The starting design is a nanobody that finds no settled position on its target, L-rhamnose mutarotase from Bacteroides thetaiotaomicron.

Target sequence: MKREAFKMYLKPGYEAEYEKRHAAIWPELKALLSKNGVSDYSIYWDKETNILFAFQKTEGEGGSQDLGNTEIVQKWWDYMADIMEVNPDNSPVSIPLPEVFHMD

Starting nanobody: EVQLVESGGGLVQPGGSLRLSCAASGFTISEYSMSWVRQAPGKGLEWIGRIYTDGDTYYNPSLESLVTISRDNSKNTLYLQMNSLRAEDTATYYCAREGESGSYPGGNYLGYWGQGTTVTVSS

Every structure here is computed, and every verdict on binding is a prediction from the modeled interface, not a measurement. Each round mutates the parent sequence, the best design so far. Numbering runs sequentially along each chain and follows no antibody scheme.

## Round 1: position 33

The first mutation is S to A at position 33, in CDR1, where the serine has no assignable contacts. Predicted binding remains equally poor, and the parent sequence stays. Removing this hydroxyl alone does not seat the nanobody.

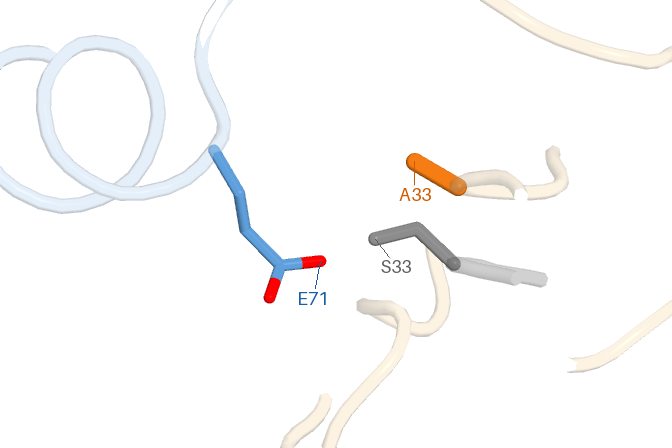
S to A at position 33 with target E71, showing the old side chain in gray, the new in orange and the target in blue. Here and below, any dashes link polar atoms that lie close in one sampled model; the description keeps to bonds found in a majority of the models.

## Round 2: positions 33, 58, 103 and 104

S to A at position 33 returns alongside Y to R at 58 in CDR2, and S to K at 103 and Y to S at 104 in CDR3. None of the old residues has a defined partner. The set is predicted to improve binding and becomes the parent sequence.

Binder R58 now rests against target D78 and Y79. The other contacts are light: binder A33 with target E71 and Q74, K103 with target E61 and D66, and S104 with target Q65 and D66. The new positive charges plausibly suit this acidic surface, though no single mutation can be credited.

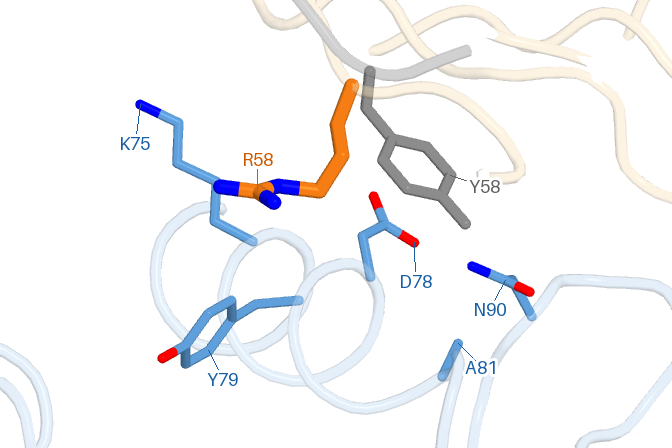
Y to R at position 58, with target K75, D78, Y79, A81 and N90.

## Round 3: positions 100 and 103

The mutations are E to S at position 100, which grazes target N69, and K to H at 103, beside target E61 and D66. Together they are predicted to impair binding and are dropped. The nanobody loses its defined placement, perhaps because a mostly neutral histidine cannot replace lysine near these acids.

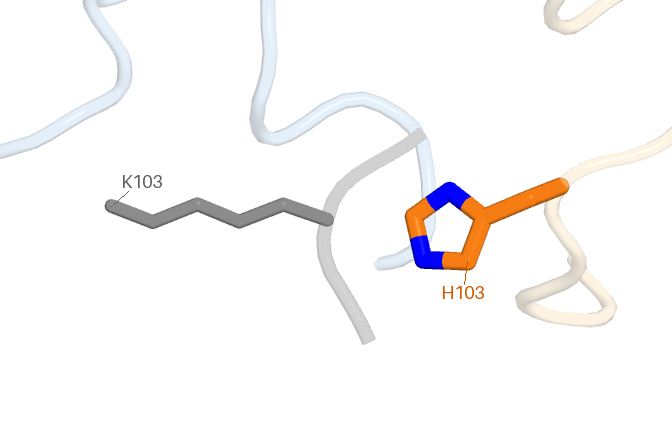
K to H at position 103, with the old binder overlaid on the new pose and no target residue close enough to draw.

## Round 4: positions 58 and 103

R to Y at position 58 and K to S at 103 restore the starting residues. The arginine lies against target D78 and Y79, and the lysine brushes target E61 and D66. This reversal is predicted to impair binding, so the parent sequence stands. No reliable pose remains, which supports a role for the positive charges without separating them.

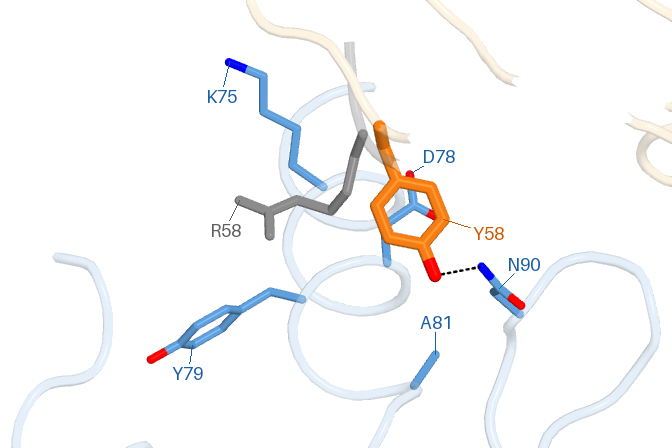
R to Y at position 58, with target K75, D78, Y79, A81 and N90.

## Round 5: position 110

L to Y at position 110 changes a CDR3 residue that leans on target D89. The mutation is predicted to improve binding and is kept.

The tyrosine covers both target P88 and D89. As the pose shifts, binder Y109 reaches target N87, while backbone hydrogen bonds from binder S101 to target N69 and from Y109 to target D89 disappear. A flat ring against the proline-containing loop probably outweighs those losses.

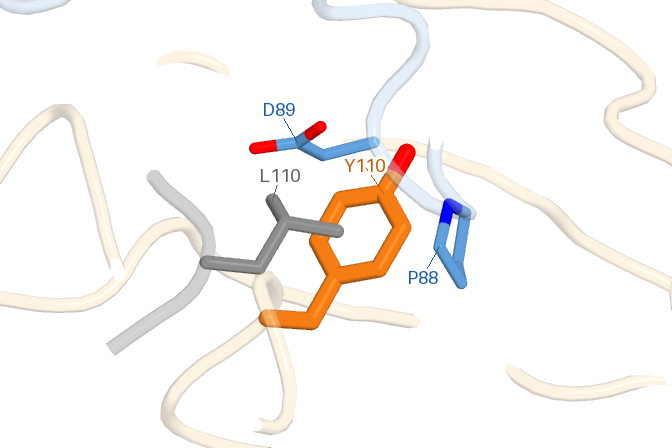
L to Y at position 110, with target P88 and D89.

## Round 6: positions 53 and 109

T to N at position 53 accompanies Y to N at 109. The threonine sits against target E71 and hydrogen-bonds to it through backbone and side chain, while the tyrosine lies along target N87, P88 and D89. The pair is predicted to impair binding severely and is discarded. The nanobody no longer settles, possibly because asparagine reproduces neither threonine's geometry nor tyrosine's broad face.

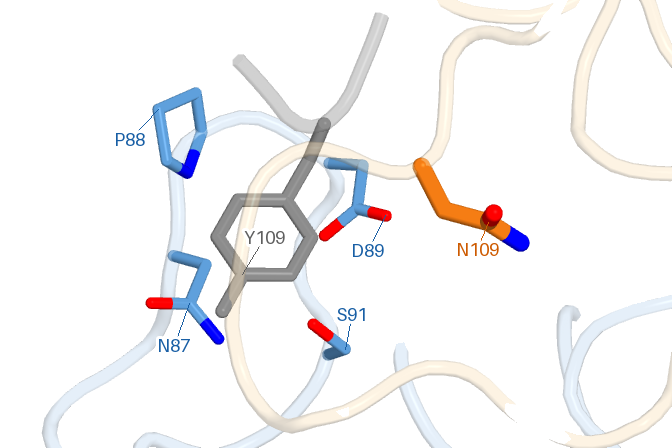
Y to N at position 109, with target N87, P88, D89 and S91.

## Round 7: positions 33 and 109

This round combines A to R at position 33, in faint contact with target E71, and Y to S at 109, which lines target N87 to D89. It is predicted to impair binding greatly, leaving the parent sequence unchanged.

In a shifted pose, binder R33 hydrogen-bonds to the backbone of target G68 and N69 and presses against target E71 and Q74. However, binder S109 retains only target D89, binder Y110 leaves that loop, and framework W47 loses target D78. New polar contacts apparently cannot repay the lost aromatic packing.

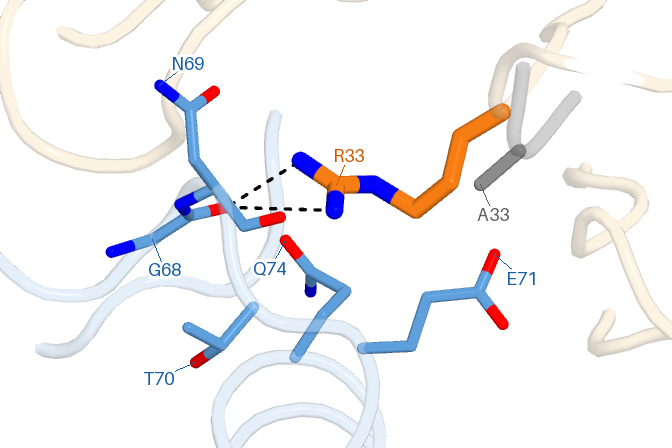
A to R at position 33, with target G68, N69, T70, E71 and Q74.

## Round 8: positions 50 and 102

R to N at position 50 comes with G to D at 102. The arginine forms a salt bridge with target D78 and a hydrogen bond to the backbone of target D89; the glycine skims target W77 and D89. These mutations are predicted to impair binding sharply and are not retained. No dependable pose emerges. Losing the salt bridge, adding an acid near target D89, or both could be responsible.

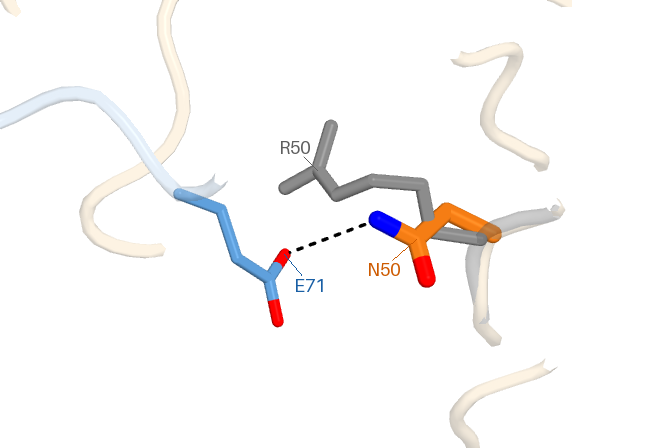
R to N at position 50, with target E71 and the old binder overlaid on the new pose.

## Round 9: positions 98 and 101

CDR3 receives E to A at position 98 and S to D at 101. The glutamate lightly meets target G68 and Q74, and the serine has no lasting partner. The combination is predicted to improve binding greatly and becomes the parent sequence.

Binder A98 fits against target N69, while D101 only brushes target D66 and N69. Binder G102 gains backbone-to-backbone hydrogen bonds with target L67 and G68, and binder W47 meets target D89. An unfavorable approach between binder D54 and target E71 disappears, as does a salt bridge from binder D56 to target K75. A smaller residue at 98 may let CDR3 sit closer, but neither mutation is tested alone.

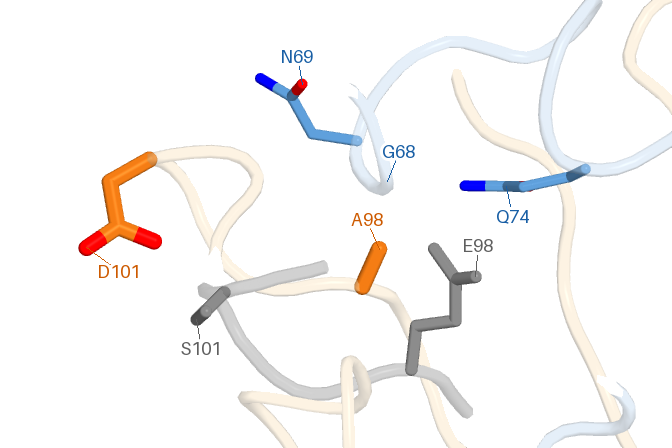
E to A at position 98 and S to D at 101, with target G68, N69 and Q74.

## Round 10: positions 34 and 110

M to I at position 34, which makes no steady target contact, joins Y to F at 110, which rests on target D89. The pair is predicted to improve binding, and both carry forward. Binder I34 stays off the interface and F110 keeps the same partner. The hydroxyl seems dispensable, but the contacts do not explain the gain.

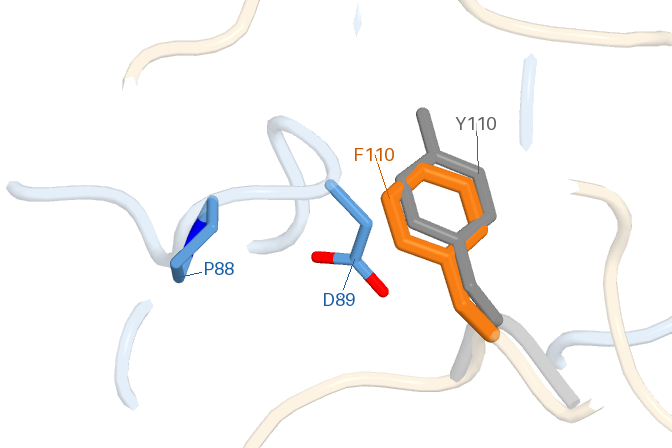
Y to F at position 110, with target P88 and D89.

## Round 11: positions 33 and 109

The mutations are A to Q at position 33, which grazes target E71 and Q74, and Y to L at 109. By now this tyrosine nestles among target Q65, G68, W77 and S91, hydrogen-bonding to the Q65 backbone and, through its own backbone, to target D89. The change is predicted to impair binding heavily and is set aside.

Binder Q33 bonds to the backbone of target G68 and contacts target Q74, but L109 meets only target P88. The pose moves, and binder R58 loses target D78. Leucine probably cannot fill the tyrosine's site, and bulk at 33 may add to the displacement.

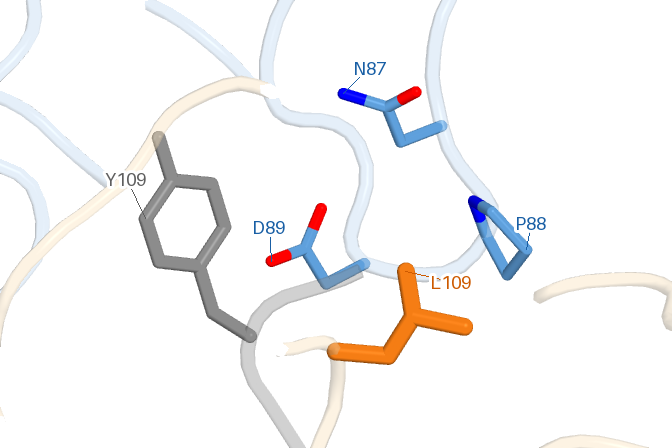
Y to L at position 109, with target N87, P88 and D89 and the old binder overlaid on the new pose.

## Round 12: positions 58 and 110

R to Y at position 58 is paired with F to L at 110. The arginine lies against target D78 and hydrogen-bonds to its backbone; the phenylalanine covers target D89. The parent sequence stays, since the pair is predicted to impair binding severely.

Binder Y58 contacts target K75, D78 and Y79 in a shifted pose, but L110 has no steady partner, and framework L45 and W47 lose target P88 and D89, respectively. A loosened hold on that loop likely contributes, as may the missing charge.

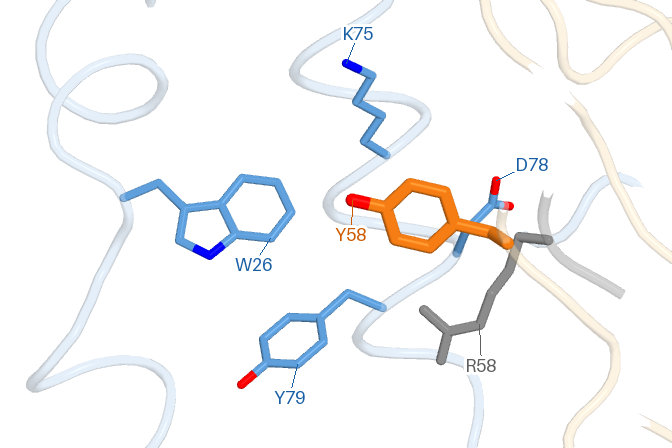
R to Y at position 58, with target W26, K75, D78 and Y79.

## Round 13: position 29

I to V at position 29 shortens a CDR1 residue with no persistent target contact. Predicted binding is essentially unchanged, and the mutation is not adopted. Valine also stays clear of the target, which probably explains the indifference.

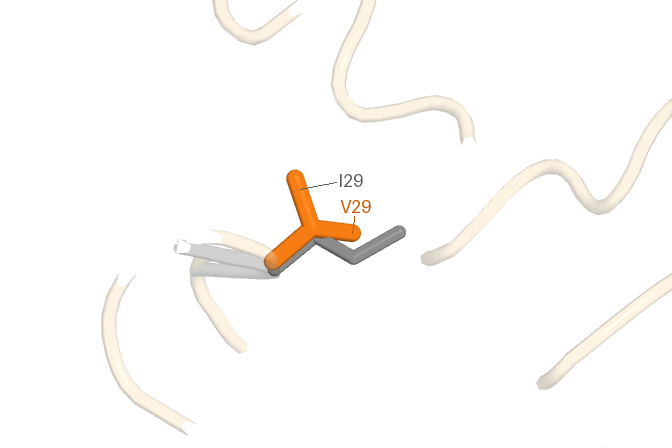
I to V at position 29, with no target residue close enough to draw.

## Round 14: positions 29 and 99

I to V at position 29, away from the interface, is repeated with G to T at 99, which brushes target N69. This is predicted to impair binding slightly and is not kept. Since valine alone makes little difference, threonine is the likelier cause. The contacts at both positions are unchanged and offer no explanation, though CDR3 may benefit from glycine's flexibility.

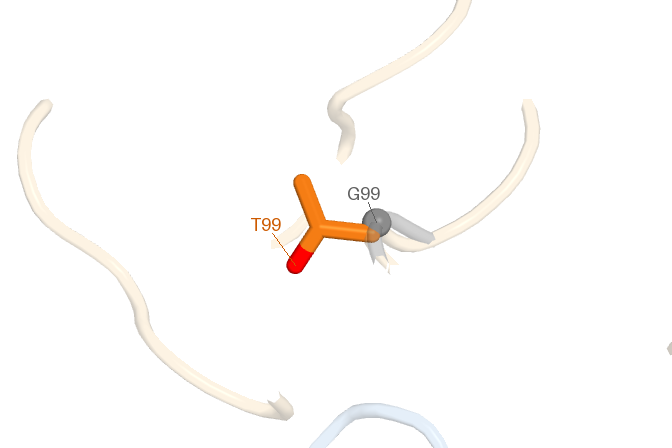
G to T at position 99, with no target residue close enough to draw.

## What the target favors

The best design comes from round 10 and carries the mutations accumulated in rounds 2, 5, 9 and 10. It is predicted to bind far better than the start, with a confidently modeled interface.

Final nanobody: EVQLVESGGGLVQPGGSLRLSCAASGFTISEYAISWVRQAPGKGLEWIGRIYTDGDTRYNPSLESLVTISRDNSKNTLYLQMNSLRAEDTATYYCARAGEDGKSPGGNYFGYWGQGTTVTVSS

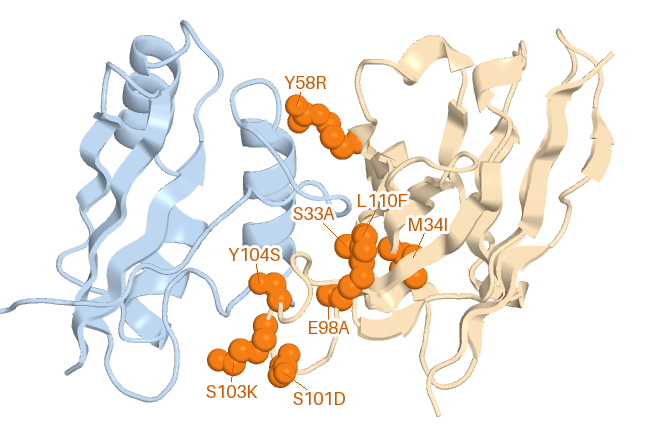
The final complex, with the target pale blue, the binder pale orange and side chains that differ from the start as orange spheres.

The predictions favor positive charge facing the target's acids: binder R50 and R58 at target D78, and binder K103 at target D66. In CDR2, the hydroxyl-bearing Y52 and T53 add hydrogen bonds to target D78 and E71, respectively. Aromatic side chains suit the target loop around P88 and D89, where the binder presents W47, a tyrosine at 109, and phenylalanine or tyrosine at 110. Small residues at binder positions 98, 99 and 102 appear to help the CDR3 backbone bond to target L67 through N69.

The predictions disfavor removing those positive charges or the rings at 109 and 110. Bulk at binder position 33, asparagine at 53 and an acid at 102 are also suspect, although most of these warnings rest on paired mutations. Even designs that gain hydrogen bonds are predicted to bind worse when they give up the aromatic hold on the target's loop.